A tryptophan, the only one in the target, lay on a strand at the site examined in this bacterial HTH arsR-type domain-containing protein. The site also included a glutamine-bearing loop and neighbouring helices, and the binder was an antibody Fv. All structures and binding outcomes described here were computed, and none came from an assay.

Target sequence: MQTPSTVSNLIAAGFHALSDPLRINILELLRQQELCVCDLCDALSVSQSKLSFHLKTLKDARLVNSRQEGRWIYYGLNIPQFSVLEQYLADYRQHSLISPVRSCCD

Starting Fv: VH: EVQLVQSGAEVKKPGASVKVSCKASGYTLTRHSMHWVRQAPGQGLEWIGGISHNNFSTKYRRKFQGRVTMTADTSTSTVYMELSSLRSEDTAVYYCTRFGIIKSKDNGHYWGQGTLVTVSS VL: DVQVTQSPSSLSASVGDRVTITCRSSQSVQLVPNLDLLSWYLHKPGKAPQLLIYGASNRASGVPDRFSGSGSGTDFTLTISSLQPEDFATYYCLQNKELPFTFGQGTKVEIK

Binder residues carry the prefix H: (heavy chain) or L: (light chain), and target residues have none. Numbering is sequential along each chain rather than by an antibody scheme. Each candidate was compared with the parent sequence, the best design up to that point.

## Candidate 1

H:Thr30→Ser in CDR-H1 was predicted to be tolerated, with no advantage, and was not retained. Threonine had only grazed Glu34 and Arg67. Serine, which keeps the hydroxyl but lacks the methyl group, formed a hydrogen bond to Arg67 that apparently added little.

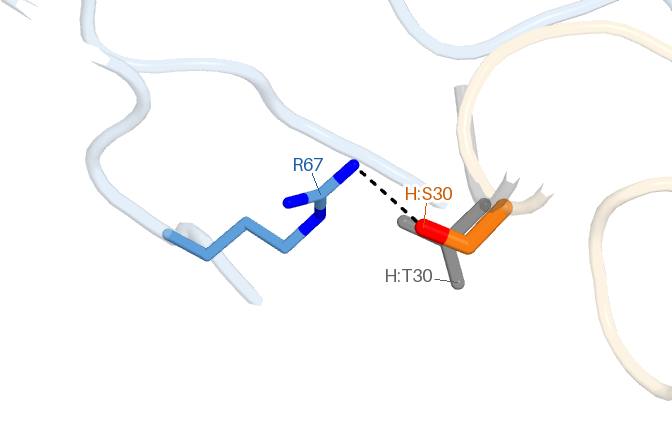
H:Thr30→Ser beside Arg67, with the old side chain in gray, the new one in orange and the target in blue. These views use one predicted model apiece and draw its polar contacts as dashes; the discussion ignores those that don't recur across predictions.

## Candidate 2

H:Asn54→Leu in CDR-H2 ranked level with the parent sequence and was set aside. Leucine packed against Leu77 and Ile79, which asparagine had scarcely reached. The hydrophobic pairing was chemically reasonable but brought no predicted benefit.

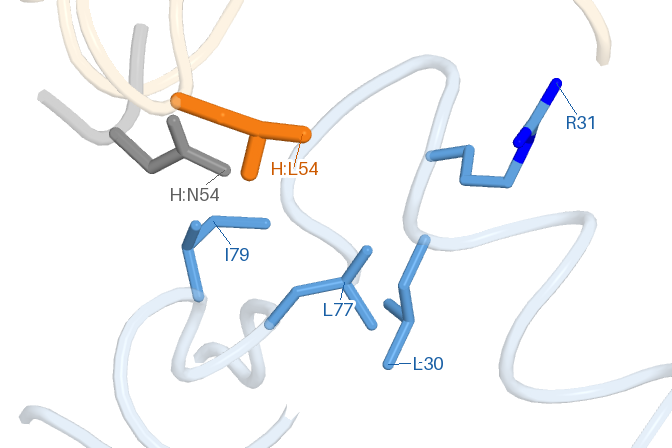
H:Asn54→Leu with target Leu30, Arg31, Leu77 and Ile79.

## Candidate 3

H:Asn107→Gln in CDR-H3 left predicted binding essentially unchanged and was not kept. The longer amide preserved the hydrogen bond to Gln33 but exchanged the one to Asp39 for packing against Leu35. Elsewhere, H:Arg31 gained contact with Glu69.

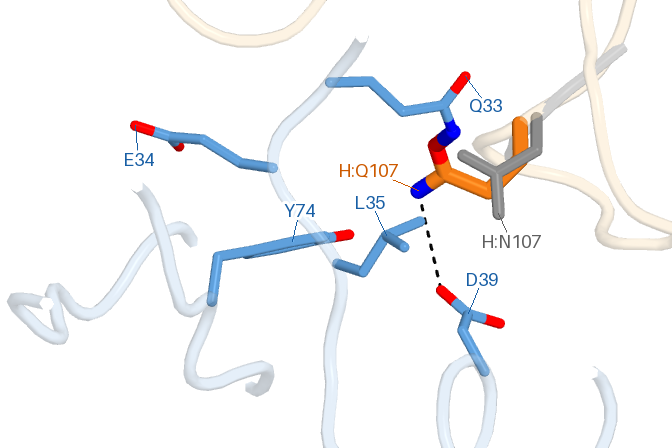
H:Asn107→Gln among target Gln33, Leu35 and Asp39.

## Candidate 4

H:Ile101→Ala in CDR-H3 was predicted to be neutral, so the parent sequence stood. Isoleucine had rested against Leu29, Gln32 and Gln33, whereas alanine only brushed Gln32. Hydrogen bonds from H:Arg31 to Glu34 and H:His32 to Gln33 also disappeared. Neighbours may have compensated, as H:Ile102 traded Asp39 for Leu29 and Gln32, and H:Ser104 bonded to Gln33.

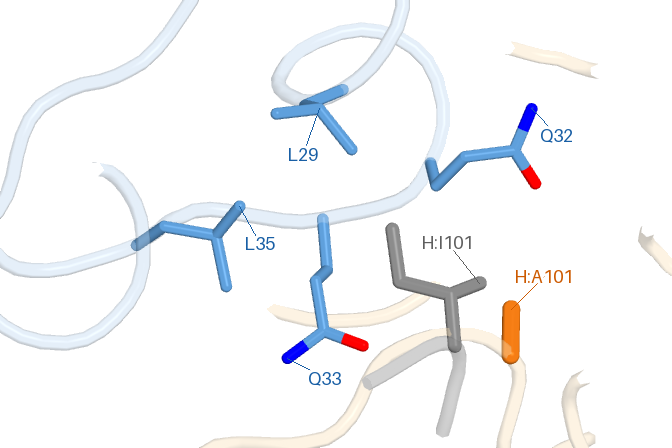
H:Ile101→Ala with target Leu29, Gln32 and Gln33.

## Candidate 5

H:Tyr27→Leu/H:Ile101→Arg/L:Leu35→His produced neither a predicted gain nor a loss and was not adopted. H:Arg101 hydrogen-bonded to Gln32 but gave up Leu29 and Gln33, and H:Leu27 lost a marginal contact with Glu69. In CDR-L1, L:His35 lay against Ala43 and bonded to its backbone, where leucine had skimmed Leu29. New CDR-H3 packing against Leu29, Cys36 and Asp39 may have offset lost CDR-H1 bonds to Gln33 and Glu34.

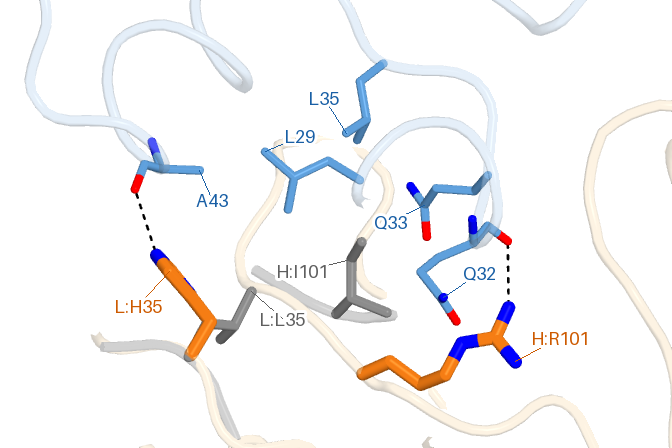
H:Ile101→Arg/L:Leu35→His with target Leu29, Gln32, Gln33 and Ala43.

## Candidate 6

H:Ile101→Leu ranked about the same as the parent sequence and did not replace it. Leucine stayed against Gln32 and Gln33, lost Leu29 and added a backbone hydrogen bond to Gln33. Together with the alanine result, this suggested a permissive position.

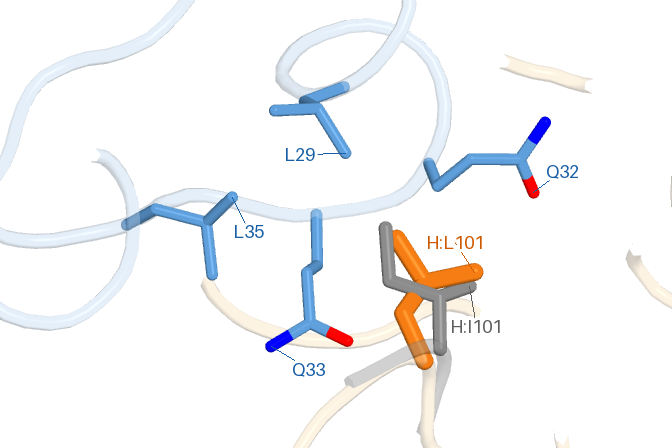
H:Ile101→Leu beside target Leu29, Gln32 and Gln33.

## Candidate 7

H:Asn107→Gly was predicted to boost binding and was carried forward. Asparagine had hydrogen-bonded to Gln33 and Asp39, while glycine made no persistent contact, so the contacts did not explain the gain. Lacking a side chain, glycine may have relieved crowding or allowed CDR-H3 a backbone shape less accessible to asparagine or glutamine.

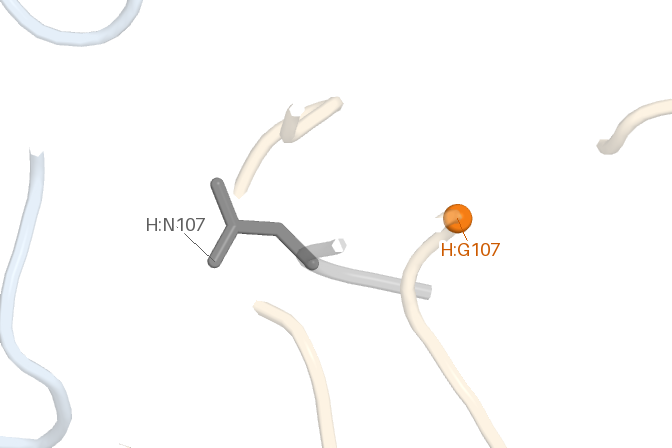
H:Asn107→Gly, with the old binder superimposed on the new pose and no target residue near enough to draw.

## Candidate 8

H:His32→Pro/L:Val32→Gln/L:Pro33→His was predicted to be severely damaging and was rejected. In the parent sequence, H:His32 bonded to Gln33, L:Val32 lay against Asn25 and Leu29, and L:Pro33 grazed Asn25. The variant could not be placed reliably on the target. Proline may have distorted CDR-H1, or polar glutamine may have suited Leu29 poorly, but no mutation could be singled out.

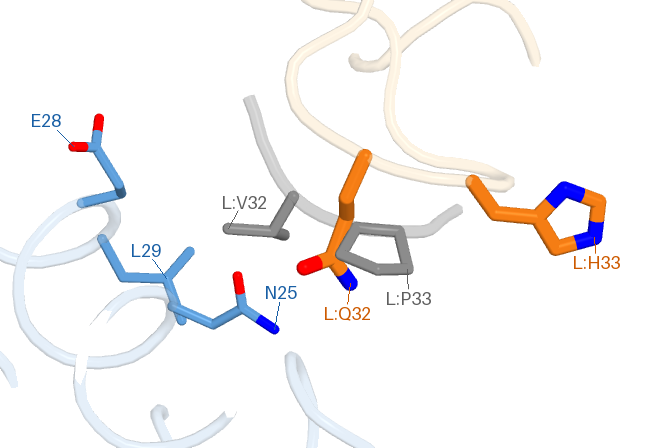
L:Val32→Gln/L:Pro33→His, overlaid on the earlier design's pose, with target Asn25, Glu28 and Leu29.

## Candidate 9

L:Pro33→Gln in CDR-L1 ranked worse and was dropped. Proline had made only glancing contact with Asn25, and glutamine found no stable partner. So small a difference suggested that proline's rigidity, more than its contact, served this loop.

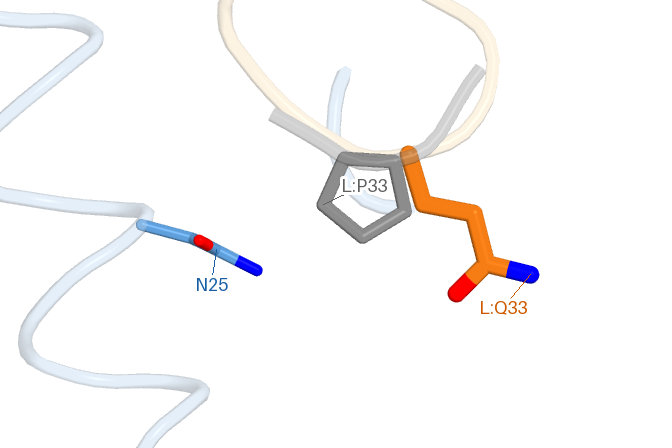
L:Pro33→Gln near target Asn25.

## Candidate 10

A predicted loss followed H:Ile102→Asn in CDR-H3, and isoleucine was retained. It had packed against Leu35, Asp39 and Ala43, whereas asparagine offered a hydrogen bond to Asp39. Neither that bond nor new packing of H:Arg31 against Glu34 appeared to replace the coverage of this partly hydrophobic patch.

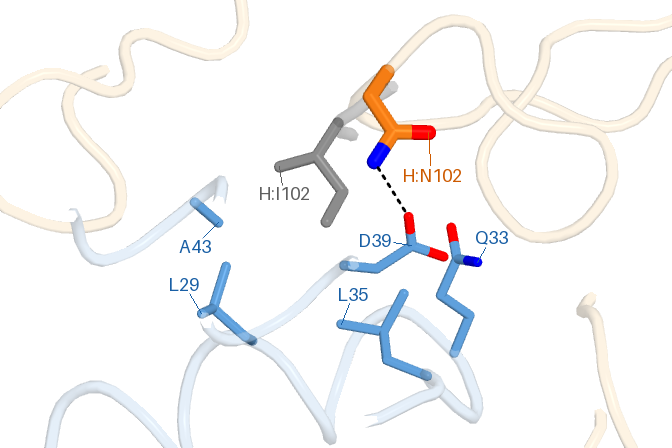
H:Ile102→Asn with target Leu35, Asp39 and Ala43.

## Candidate 11

H:Lys105→His in CDR-H3 was predicted to be advantageous and entered the parent sequence. Lysine had contacted only Trp72. Histidine nestled against Cys36, Trp72 and Tyr74, hydrogen-bonded to Asp39 and Tyr74, and added a backbone bond to Asp39. Its compact ring, able both to pack and to form hydrogen bonds, probably suited this mixed aromatic and polar surface.

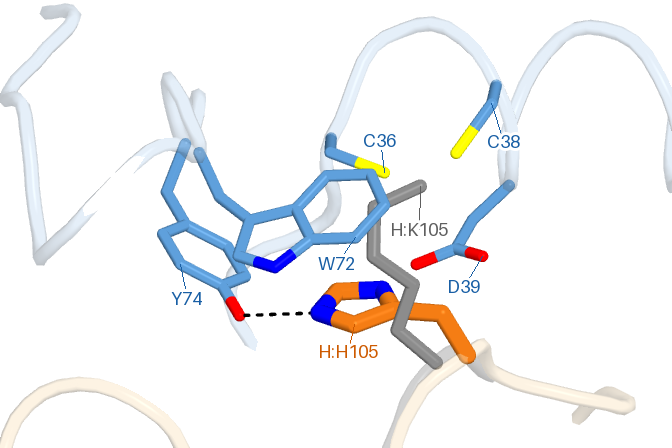
H:Lys105→His among target Cys36, Asp39, Trp72 and Tyr74.

## Candidate 12

H:Thr30→Ser, now made in the updated parent sequence, again left the ranking unchanged and was not kept. As before, a hydrogen bond to Arg67 replaced faint contacts with Glu34 and Arg67.

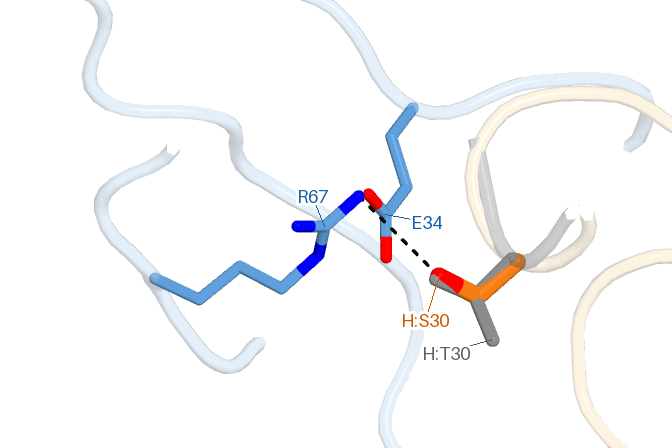
H:Thr30→Ser with target Glu34 and Arg67.

## Candidate 13

H:Ser33→Ile in CDR-H1 was predicted to diminish binding sharply and was discarded. Serine had held the Gln32 backbone through both its own backbone and its hydroxyl, whereas isoleucine hardly reached that residue. H:His53 also lost Gln32 and Gln33, and H:Arg31 approached the like-charged Arg67, although H:Ile101 gained contact with Gln32. A bulky side chain without a hydroxyl probably prevented close approach to the target loop.

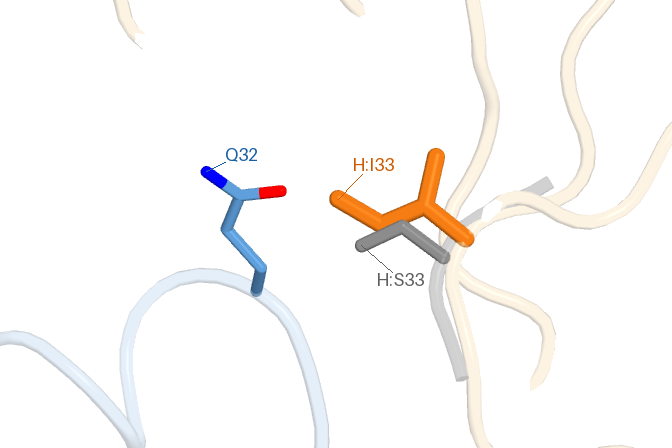
H:Ser33→Ile beside target Gln32.

## Candidate 14

On its own, H:Tyr27→Leu in CDR-H1 ranked worse and was not retained. A light contact with Glu69 vanished, as did the H:Arg31 backbone bond to Glu34 and the hold of H:His32 on Gln33. H:Arg31 packed against Glu34 and neared Arg67, while H:Arg98 bonded to Gln33. Tyrosine may have supported the loop's shape, but the same mutation was tolerated within candidate 5, so its cost seemed to depend on context.

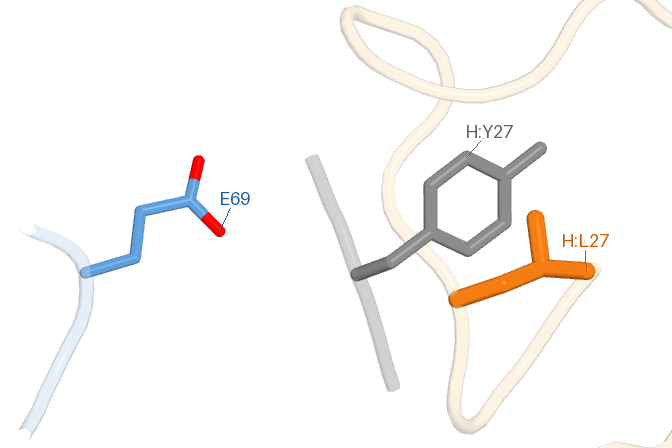
H:Tyr27→Leu near target Glu69.

## Candidate 15

H:His105→Ile brought a large predicted loss, and histidine stayed. Isoleucine maintained none of the contacts with Cys36, Asp39, Trp72 or Tyr74. In addition, H:Ile102 left Ala43 and H:Arg31 drew near Arg67. Hydrophobicity alone appeared insufficient here.

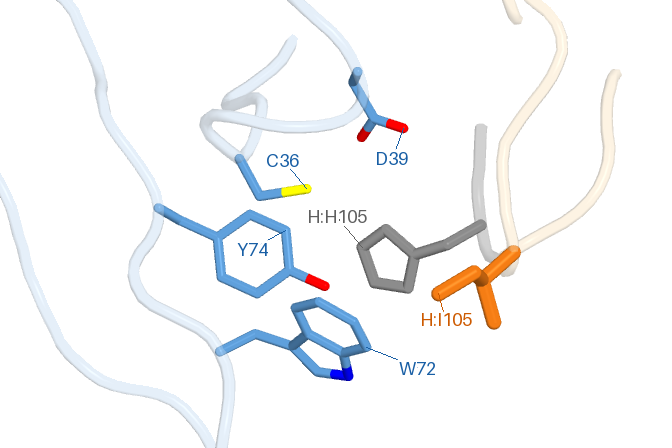
H:His105→Ile with target Cys36, Asp39, Trp72 and Tyr74.

## Candidate 16

H:His35→Phe/H:Asn54→Val/L:Val32→Ile was predicted to diminish binding and was set aside. H:Val54 still met Ile79, L:Ile32 still met Asn25 and Leu29, and H:Phe35 brushed Gln32 where histidine had made no lasting contact. The cost may have been indirect: H:Thr28 lost its bond to Glu69, H:His105 lost Cys36 and its backbone bond to Asp39, and H:Arg31 approached Arg67. The responsible mutation was not isolated.

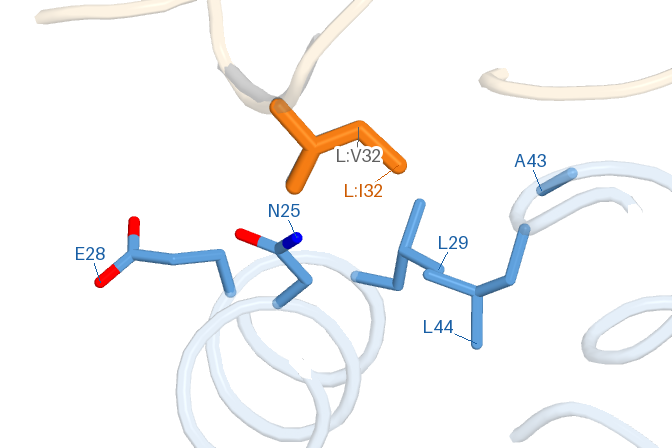
L:Val32→Ile with target Asn25, Glu28 and Leu29.

## Candidate 17

L:Val32→Ile/L:Glu98→Asp/L:Leu99→Pro gave a predicted gain and became the parent sequence. The larger L:Ile32 added Glu28 to valine's helix contacts with Asn25 and Leu29. The two CDR-L3 positions had no consistent target contact before or after. Either broader packing or an altered CDR-L3 shape could have helped, but L:Ile32 also appeared in the worse-ranked candidate 16 and could not be credited alone.

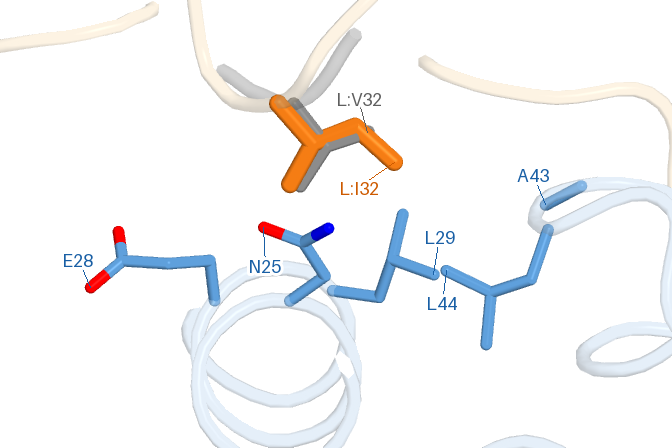
L:Val32→Ile beside target Asn25, Glu28, Leu29, Ala43 and Leu44.

## Candidate 18

H:Ser33→Leu/H:His53→Leu/H:His105→Phe ranked far worse and was rejected. H:Leu33 lost serine's bonds to the Gln32 backbone, H:Leu53 disengaged from Gln32 and Gln33, and H:Phe105 kept none of histidine's contacts. Contacts of H:Thr28 with Glu69 and H:Asn54 with Ile79 also went, as did the H:Arg31 bond to Tyr74, while H:Ile101 and L:Leu37 gained packing against Gln32. Removing hydrogen-bonding side chains was the likely cause, though their shares could not be separated.

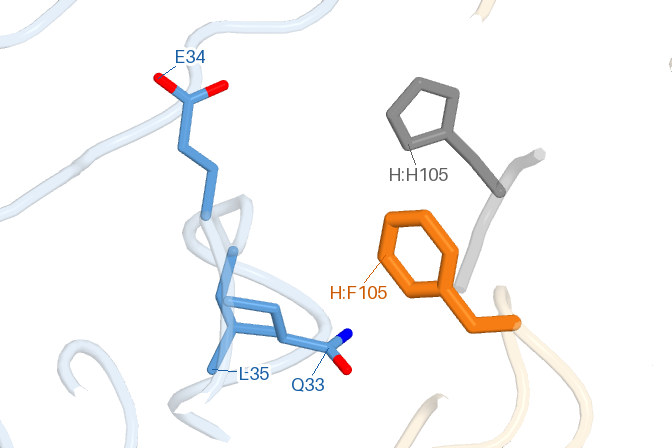
H:His105→Phe, with the old binder superimposed on the new pose, near target Gln33, Glu34 and Leu35.

## Final design and target preferences

Candidate 17 was the best design overall and ranked far better than the start, with a confidently predicted interface. It carried H:Lys105→His/H:Asn107→Gly/L:Val32→Ile/L:Glu98→Asp/L:Leu99→Pro.

Final Fv: VH: EVQLVQSGAEVKKPGASVKVSCKASGYTLTRHSMHWVRQAPGQGLEWIGGISHNNFSTKYRRKFQGRVTMTADTSTSTVYMELSSLRSEDTAVYYCTRFGIIKSHDGGHYWGQGTLVTVSS VL: DVQVTQSPSSLSASVGDRVTITCRSSQSVQLIPNLDLLSWYLHKPGKAPQLLIYGASNRASGVPDRFSGSGSGTDFTLTISSLQPEDFATYYCLQNKDPPFTFGQGTKVEIK

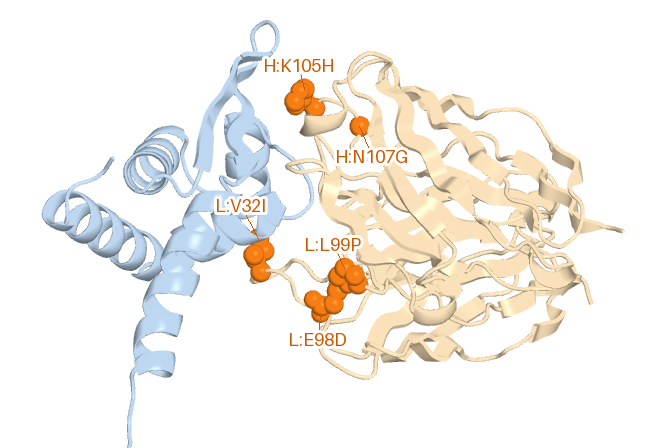
The final complex, with the target in pale blue, the binder in pale orange and side chains that differ from the start as orange spheres.

The predictions favored a binder that gripped the target's Gln32–Glu34 loop with hydrogen bonds, many involving its backbone. A small hydroxyl-bearing residue, H:Ser33, did this alongside H:Arg31, H:His32, H:His53 and L:Asn96, and H:Arg31 also formed a salt bridge with Glu69. In CDR-H3, the predictions favored a hydrogen-bonding ring, H:His105, against Cys36, Asp39, Trp72 and Tyr74. They also favored hydrophobic H:Ile102 over Leu35 and Ala43, and H:Gly107 in place of an amide. Aliphatic L:Leu31 and L:Ile32 covered the helix around Leu29, while H:Tyr27 and L:Pro33 seemed worth keeping for loop shape.

H:Thr30, H:Asn54 and H:Ile101 tolerated the single mutations tried, and extra contacts there earned no predicted gain. The changes to avoid, according to the predictions, were a polar replacement such as asparagine for H:Ile102 and, above all, hydrophobic replacements for H:Ser33 or H:His105.